A nanobody against a carboxypeptidase regulatory-like domain protein from Lysobacter

The target was a Lysobacter protein containing a carboxypeptidase regulatory-like domain, and the sequence used may represent just one domain of it. Its binding site was a patch of β-strands with adjoining loops, and the binder was a nanobody (VHH).

Target sequence: MKRSIFAVAAFSLLAFSAQAQQSAGNLMGYNKPGDTVEVSGVGTGYHREITVEAETGKWMIRQVPIGTYHIVVKHADGTADAPKGIAVKAGTTARIK

Starting nanobody: QVQLQESGGGLVQPGGSLRLSCAASGRTEGILYISWFRQAPGKEREFVAVARWRGGSAFYADSVQGRFTVSRDDAKNTVYLQMNSLKPEDTAVYYCAILALNSGGGFHPYWGQGTQVTVSA

Structure prediction before any mutation:
């Protein structure tokens, strides 16, 4: 009985992990090097900040859970652009414009 | 549904100050950011400032950096815009705003009714 319960739990954990990875997409955009991109998920608690480091200004966040997000681009001098909203769908790359 | 109400506008001389208020009521639990925008006659609405609804710093448009400051009273669900060193080009209707989800999964800005600020000698 205990071995069967552990085996079922192990399969369930693997299945949940695979489905979680399939329920994600990417975010990307172009901004000035040195900008901070703040990403906040609606109703999920997802929150991430990244610094734009590439000289081209390209940035990408991979494996973002599906859902809707607010994006705020913050500049190093304390200014910002207006907030934007975007949806992330499974297996897609959503580009912030 | 959420309701936003701006107040505190008025007539002021160049170099003067005003403090605007944005009171939020109704269903505020989904708000992540509160923003200020303004619209001068004959122009498109332009971004002024953004702050997280709870906690965090505020960030500003380049045209107002150093002159305008956002503050909050979380107990009253109210955000303030302190405007110092006002110039004639600051004349506009000022709006507070949030991004709201529509039924199709997209976003739309939801605005208050606005408050007029006039900077004139």
């Amino acid at each position: 009985m205990k071995r069967s319960i552990f085996a079922v739990a192990a399969f369930s954990l693997l299945a949940f992990s695979a489905q979680a990875q399939q329920s994600a997409g990417n975010l990307m955009g172009y901004n000035k090097p040195g900008d901070t991109v703040e990403v906040s998920g609606v109703g999920t608690g997802y929150h991430r900040e990244i610094t734009v480091e590439a000289e081209t200004g390209k940035w990408m966040i991979r494996q973002v859970p599906i859902g809707t997000y607010h994006i705020v681009v913050k500049h190093a001098d304390g200014t910002a652009d207006a907030p934007k909203g975007i949806a992330v769908k499974a297996g897609t790359t959503a580009r912030i414009k | 549904q959420v309701q936003l109400q701006e107040s505190g506008g008025g007539l002021v001389q160049p170099g003067g100050s005003l403090r605007l208020s944005c009171a939020a009521s109704g269903r505020t639990e989904g708000i992540l950011y509160i923003s200020w925008f303004r619209q001068a006659p004959g122009k498109e609405r332009e971004f002024v400032a953004v702050a997280r609804w709870r906690g965090g710093s505020a960030f500003y448009a380049d045209s107002v950096q150093g002159r305008f400051t956002v503050s909050r009273d979380d107990a009253k669900n109210t955000v303030y815009l302190q405007m110092n060193s006002l110039k004639p080009e600051d004349t506009a209707v000022y709006y507070c705003a949030i991004l709201a989800l529509n039924s199709g999964g997209g976003f739309h800005p939801y605005w208050g009714q606005g408050t007029q600020v006039t900077v004139s000698a």

Residues are numbered sequentially along each chain, without an antibody numbering scheme. All structures and effects described here came from computational prediction, and none was confirmed by experiment.

In the starting model, the binder's CDR1 and CDR2 met the target strand bearing Glu38 and Ser40. CDR3 lay across target Thr68, His70 and the stretch from Pro83 to Ile86. Binder Phe59 and the framework residues Phe37, Phe47, Tyr60 and Gln65 lined the target loop from Asp77 to Pro83. Every mutation was made in the binder, and each mutant was built from and compared with the working design, the highest-ranked sequence up to that point.

1. L32Y+Y33L+F59R had a strongly negative predicted effect. In CDR1, Leu32 had rested against target Ser40, Val42 and His70, while Tyr33 had hydrogen-bonded to target Glu38 and Ser40. Phe59 in CDR2 had lain along target Lys74 and Gly78 to Ala80. The mutant could not be placed reliably on the target. Added bulk at 32, the missing hydroxyl at 33 and a positive charge near Lys74 were all possible causes.

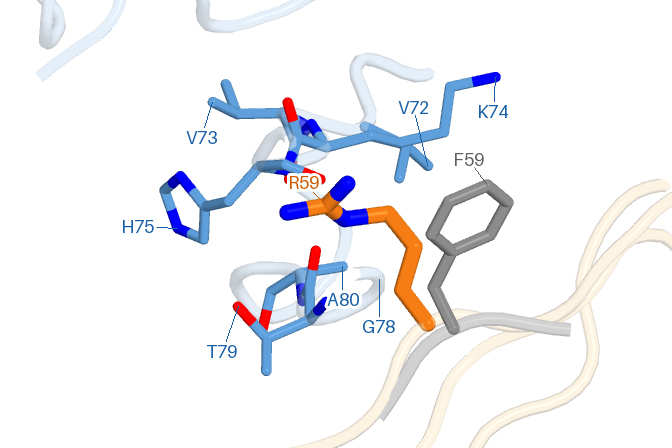
F59R beside target Lys74, Gly78, Thr79 and Ala80, with the mutant laid onto the earlier pose; the old side chain is gray, the new one orange and the target residues blue. Each close-up shows one of several predicted models, with close polar atoms joined by dashes; only those that persist from model to model count as bonds in the text.

2. For L32I, the predicted effect was positive. Isoleucine kept the leucine's contacts with target Ser40, Val42 and His70, and binder Val50 gained one with target Val72. The two side chains are equally large, but isoleucine branches closer to the backbone, which may have seated CDR1 a little differently against the strands. This mutant became the working design.

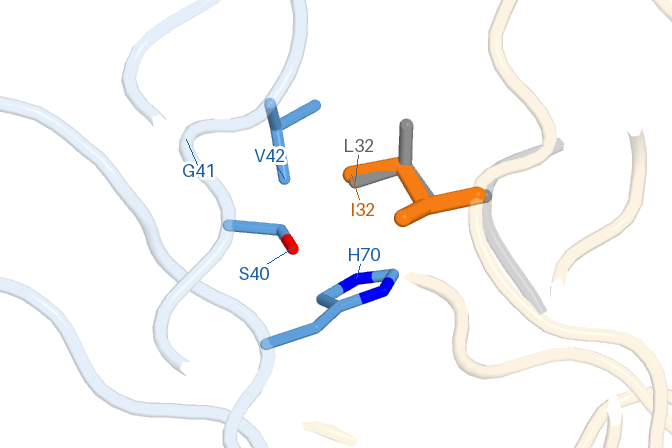
L32I with target Ser40, Gly41, Val42 and His70.

3. The predicted effect of P109Y was strongly negative. Pro109 in CDR3 had made no lasting contact with the target, and the mutant had no dependable binding pose, so the contacts offered no explanation. Proline restricts the backbone, and exchanging it for a large aromatic residue may have disturbed the loop in this sequence.

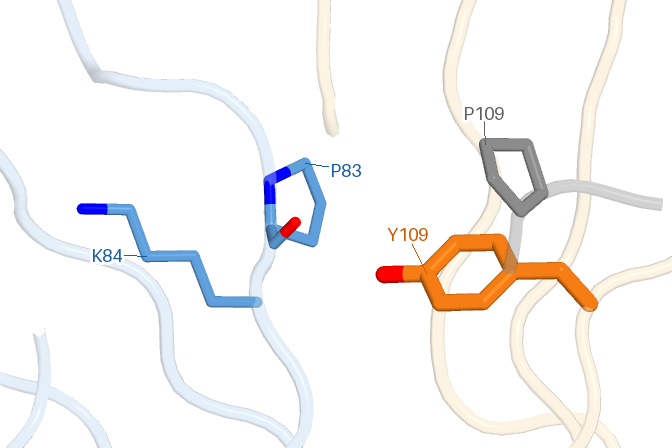
P109Y near target Pro83 and Lys84, with the mutant laid onto the earlier pose.

4. S35G produced a large negative predicted effect. Ser35 in CDR1 had only grazed target Pro83, and glycine made no consistent contact. Elsewhere, binder Arg52 lost its hydrogen bond to target Ser40, and binder Val50 and Leu99 parted from target Val72 and Lys84, respectively, although binder Phe107 reached Lys84. Such scattered changes suggested that the serine helped support the binding surface.

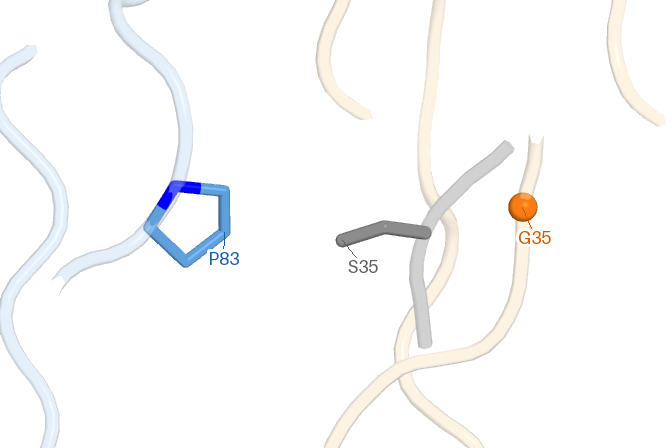
S35G next to target Pro83.

5. With F107L, the predicted effect was positive. Phe107 in CDR3 had covered target Thr68, His70, Gly85 and Ile86; leucine kept the first three and exchanged Ile86 for Val42. Binder Leu101 also reached Val42, while binder Ile32, Val50 and Leu99 lost contact with target Val42, Val72 and His70, respectively. This mixed balance did not clearly explain the gain, though a smaller nonpolar side chain may have fitted the strand surface more easily. The working design now carried L32I+F107L.

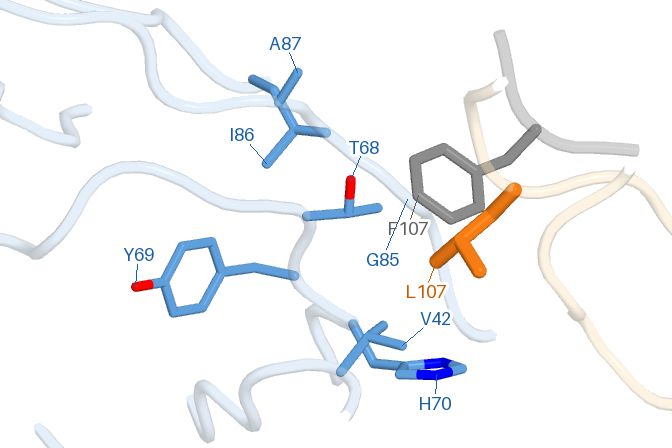
F107L among target Val42, Thr68, His70, Gly85 and Ile86.

6. I32V+R52G+L99A was strongly negative in its predicted effect. All three mutations shortened a contacting side chain. Valine merely brushed target Ser40 and His70, where Ile32 had rested, and nearby Glu38. Glycine in CDR2 gave up Arg52's salt bridge to target Glu38 and hydrogen bond to Ser40, and alanine in CDR3 lost Leu99's hold on target Pro83 and Lys84. The nanobody adopted a different pose, and the separate costs could not be distinguished.

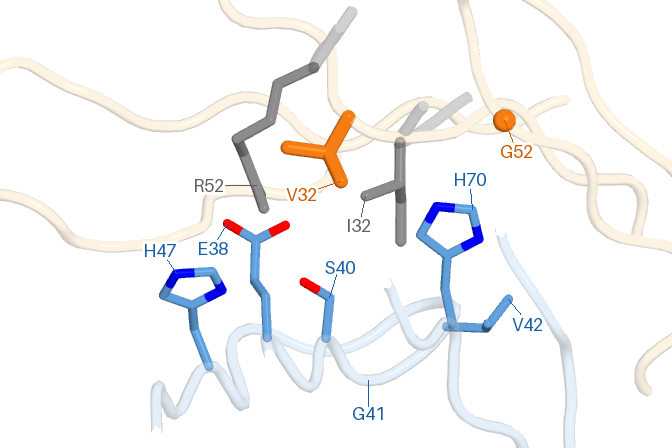
I32V and R52G with target Glu38, Ser40, Val42 and His70.

7. I32V+R52E+L107T likewise had a large negative predicted effect. No credible arrangement of the complex emerged. Glutamate at 52 replaced the salt-bridge partner of target Glu38 with a like charge, making repulsion a plausible cause. The mutant also shortened the side chains at 32 and 107, both of which had touched target His70, so no single mutation could be blamed.

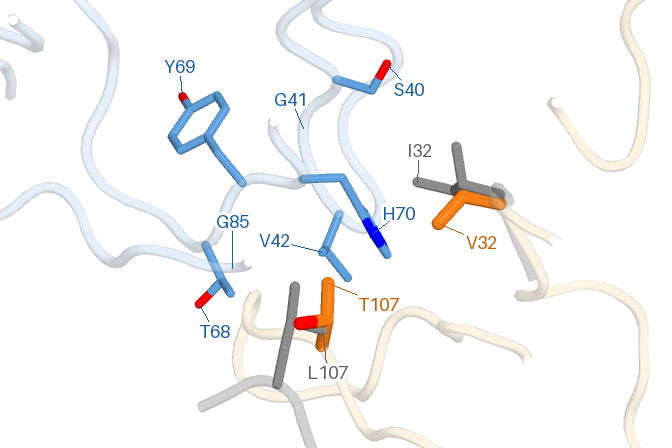
L107T and I32V near target Ser40, Val42, Thr68, His70 and Gly85, with the mutant laid onto the earlier pose.

8. For S35I, the predicted effect was strongly negative. Isoleucine pressed against target Pro83, which serine had scarcely reached, and binder Leu99 regained target His70. However, binder Ile32 lost target Ser40 and His70, and binder Tyr33 no longer nestled against Ser40. The added bulk apparently displaced neighboring CDR1 residues. Since glycine had also fared badly, position 35 seemed to need a side chain close to serine in size or polarity.

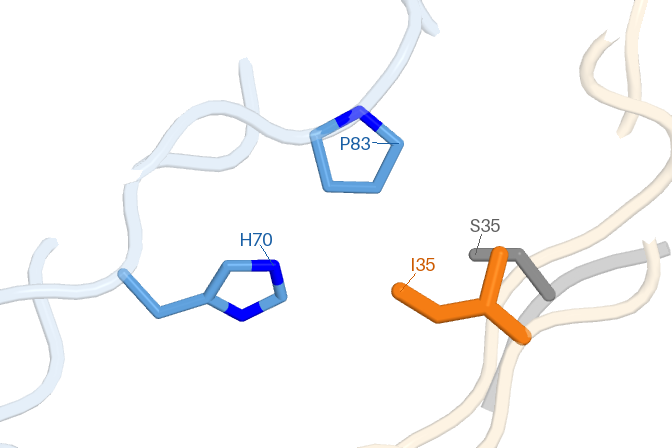
S35I with target His70 and Pro83.

9. P109Y, now made in the design containing Leu107, again had a strongly negative predicted effect. Pro109 had still lacked a stable target contact, and the tyrosine mutant again could not be positioned with confidence. Exchanging phenylalanine for leucine at 107 had evidently not been enough to accommodate it.

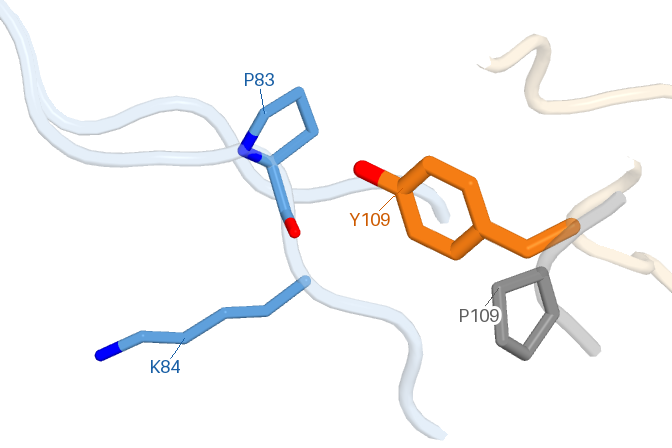
P109Y beside target Pro83 and Lys84, with the mutant superposed on the earlier pose.

10. The predicted effect of F59Y was neutral. Tyrosine lay along target Lys74, Gly78, Thr79 and Ala80 just as phenylalanine had, and its hydroxyl formed no new hydrogen bond. The extra polar group seemed to be tolerated without being useful, and the working design kept Phe59.

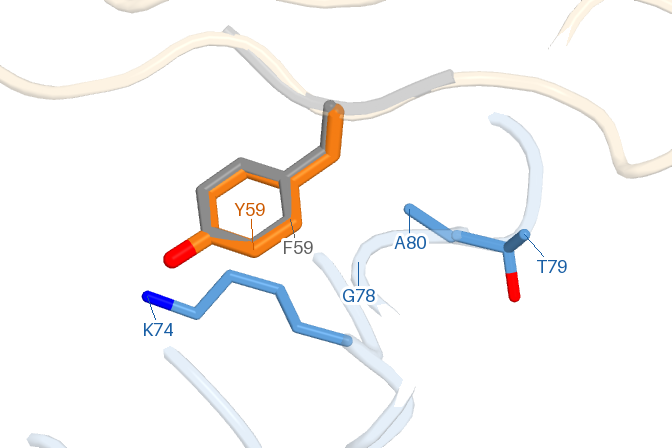
F59Y against target Lys74, Gly78, Thr79 and Ala80.

11. L107K gave a strongly negative predicted effect. Leu107 had sat against target Val42, Thr68, His70 and Gly85, whereas the lysine mutant had no reliable pose. That patch offered no acidic partner, so a long, positively charged side chain would probably have given up solvation for little return.

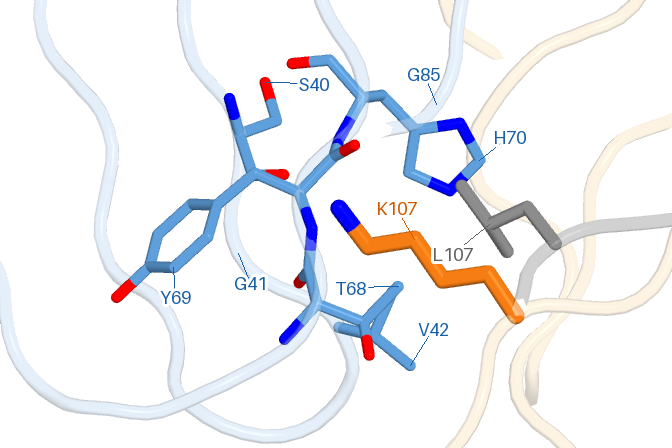
L107K near target Val42, Thr68, His70 and Gly85, with the mutant laid onto the earlier pose.

12. For I31T+I32E+S103D, the predicted effect was negative and large. Ile31 in CDR1 had had no regular target contact, and threonine only skimmed target His70. Position 103 in CDR3 made no steady contact as either serine or aspartate. Glu32 still touched target Ser40 and His70, as isoleucine had, but binder Arg52 lost both its salt bridge to target Glu38 and its hydrogen bond to Ser40. The new carboxylate at 32 may have competed for the arginine, although that mutation was not tested alone.

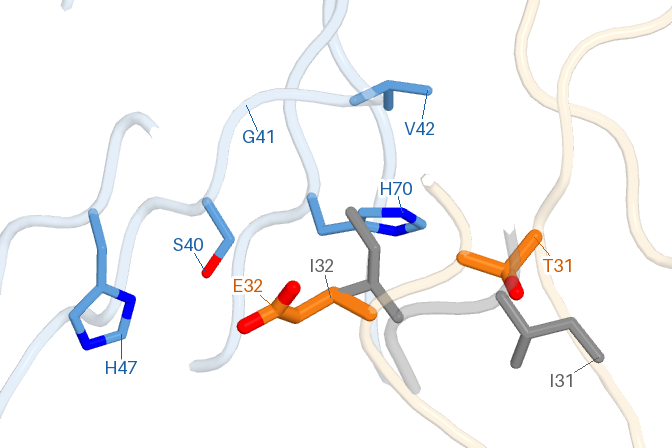
I32E and I31T with target Ser40, Val42, His47 and His70.

13. Y33N had a strongly negative predicted effect. Tyr33 had hydrogen-bonded to target Glu38 and Ser40 while also lying against those residues, His70 and Val72. Asparagine retained only a glancing contact with His70. Although it can form hydrogen bonds, it was presumably too short to reach the same partners, and it lacked a ring to cover the strand surface.

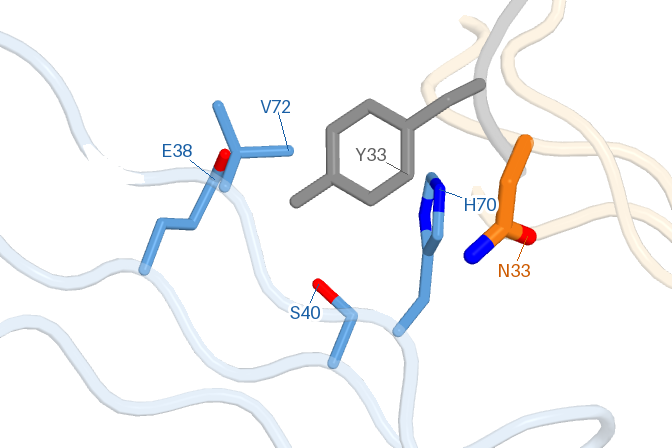
Y33N facing target Glu38, Ser40, His70 and Val72.

14. On its own, F59R was strongly negative in its predicted effect. The phenylalanine had lain against target Lys74 and Gly78 to Ala80, and with arginine the complex could not be modelled convincingly. Repulsion from Lys74 was a reasonable inference. This mutation might also have been sufficient to account for the result with mutant 1.

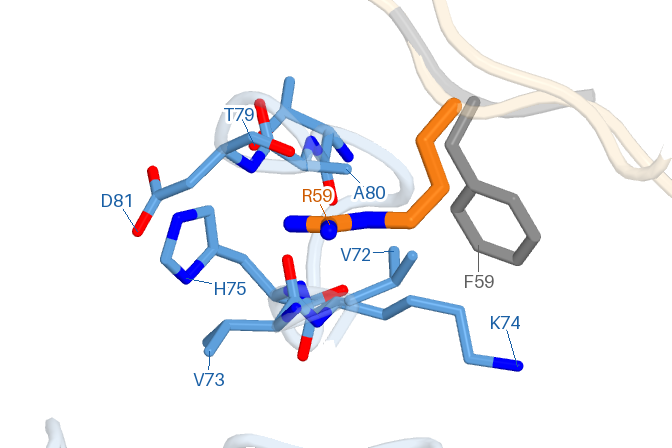
F59R near target Val72, Lys74, Thr79, Ala80 and Asp81, with the mutant laid onto the earlier pose.

15. The predicted effect of A100S+L107T+P109Y was positive. These CDR3 mutations introduced hydrogen bonds that each involved a backbone group. Ser100 bonded through its backbone to target His70, where alanine had made no steady contact. Thr107 left the leucine's patch around target Val42, Thr68 and His70, lying instead against Lys84 and bonding to the backbone of Gly85. Tyr109, unlike the proline, rested on target Pro83 and bonded to its backbone. Binder Ile32, Val50 and Leu99 recovered target Val42, Val72 and His70, respectively, while binder Leu101 lost target Thr68. Because P109Y alone had twice been unfavorable, it appeared to depend on one or both companions; perhaps the smaller threonine left room for its ring. All three mutations entered the working design.

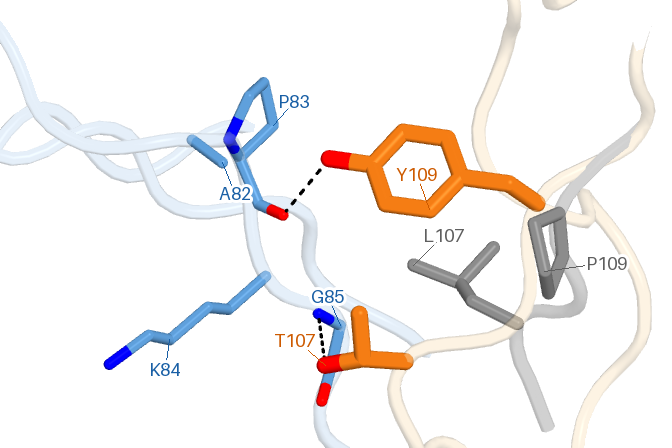
L107T and P109Y along target Ala82, Pro83, Lys84 and Gly85, with the earlier binder laid onto the mutant's pose.

16. F59S was neutral in its predicted effect. Serine only lightly touched target Lys74, Gly78 and Ala80 and lost the phenylalanine's contact with Thr79. The ring therefore seemed dispensable in this design, suggesting that the trouble with arginine had come from its charge or length. Phe59 was retained.

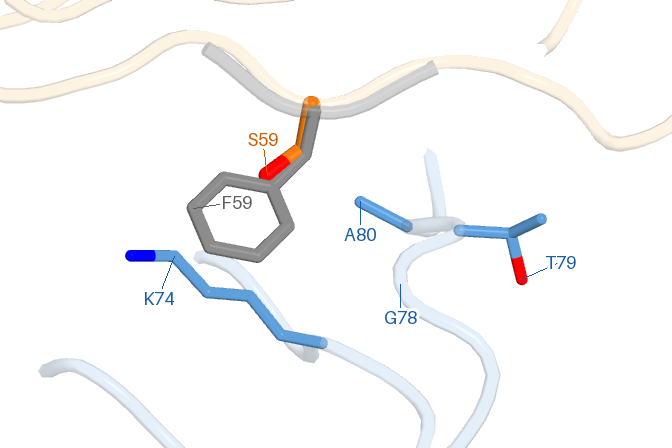
F59S with target Lys74, Gly78, Thr79 and Ala80.

17. Y33K+F59S+L99M had a large negative predicted effect. The mutant lacked a trustworthy pose. Lysine could in principle have paired with target Glu38, but it removed the Tyr33 ring from target His70 and Val72. Methionine put a more flexible chain where Leu99 had met target His70, Pro83 and Lys84. F59S had been neutral alone and Y33N costly, which made the loss of tyrosine the leading suspect without clearing L99M.

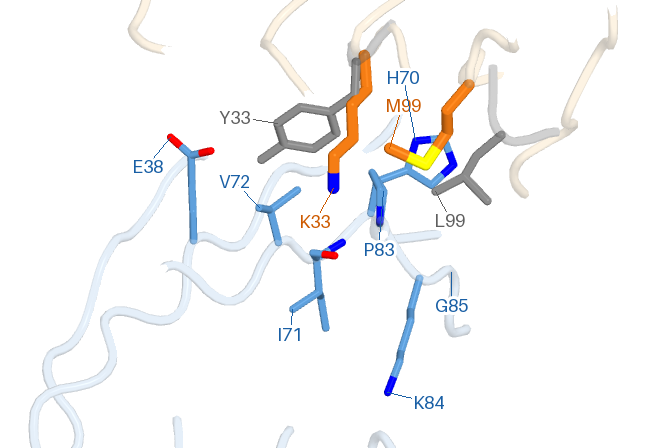
Y33K and L99M near target Glu38, His70, Val72, Pro83 and Lys84, with the mutant laid onto the earlier pose.

18. For I32L+R52Y+T107F, the predicted effect was strongly negative. No binding geometry could be assigned with confidence. Leucine reversed the favorable change beside target Ser40, Val42 and His70, and tyrosine could not reproduce Arg52's salt bridge to target Glu38. Phenylalanine lacked the hydroxyl of Thr107, which had bonded to the backbone of target Gly85, and may have crowded binder Tyr109. Their individual contributions remained unresolved.

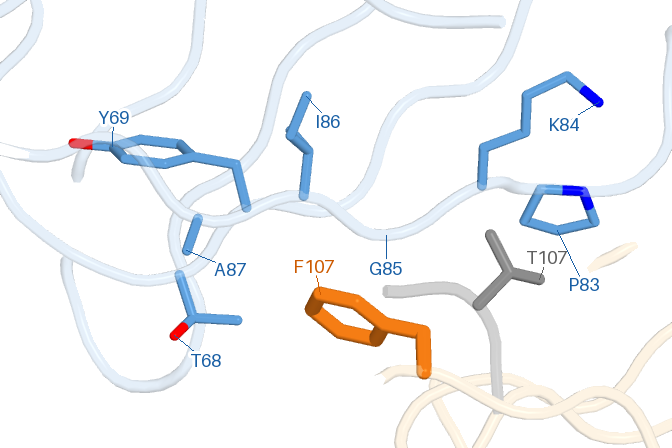
T107F among target Thr68, Pro83, Lys84, Gly85 and Ile86.

The best design overall was mutant 15, which differed from the starting nanobody by L32I+A100S+F107T+P109Y. It was predicted to be far better than the start, and its interface was modelled with confidence.

Final nanobody: QVQLQESGGGLVQPGGSLRLSCAASGRTEGIIYISWFRQAPGKEREFVAVARWRGGSAFYADSVQGRFTVSRDDAKNTVYLQMNSLKPEDTAVYYCAILSLNSGGGTHYYWGQGTQVTVSA

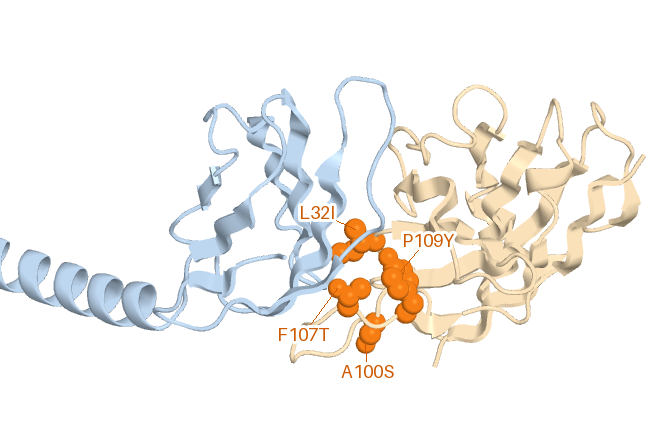
The whole final complex, with the target pale blue, the binder pale orange and the side chains that differ from the start shown as orange spheres.

Against this target, the predictions favored a binder that met the target's Glu38 and Ser40 with Tyr33 and Arg52, combining an aromatic ring, hydrogen bonds and a salt bridge. The evidence was direct for Tyr33, whereas Arg52 was only ever replaced alongside other residues. Isoleucine was preferred to leucine at binder position 32, against target Val42 and His70, and serine to either glycine or isoleucine at 35. In CDR3, the favored arrangement kept Leu99 and combined Ser100, Thr107 and Tyr109, with hydrogen bonds to target His70 and the exposed backbone of Pro83 and Gly85. Binder Phe37, Phe47, Val50 and Tyr60 contacted the target's Ala80 to Pro83 segment in both the starting and final models but were never varied.

Binder position 59 accepted uncharged side chains of quite different sizes. The predictions disfavored arginine there, lysine at 107, and tyrosine at 109 without the accompanying CDR3 changes. Every mutant that removed Tyr33 or Arg52, or introduced a charged side chain at the interface, had a strongly negative predicted effect.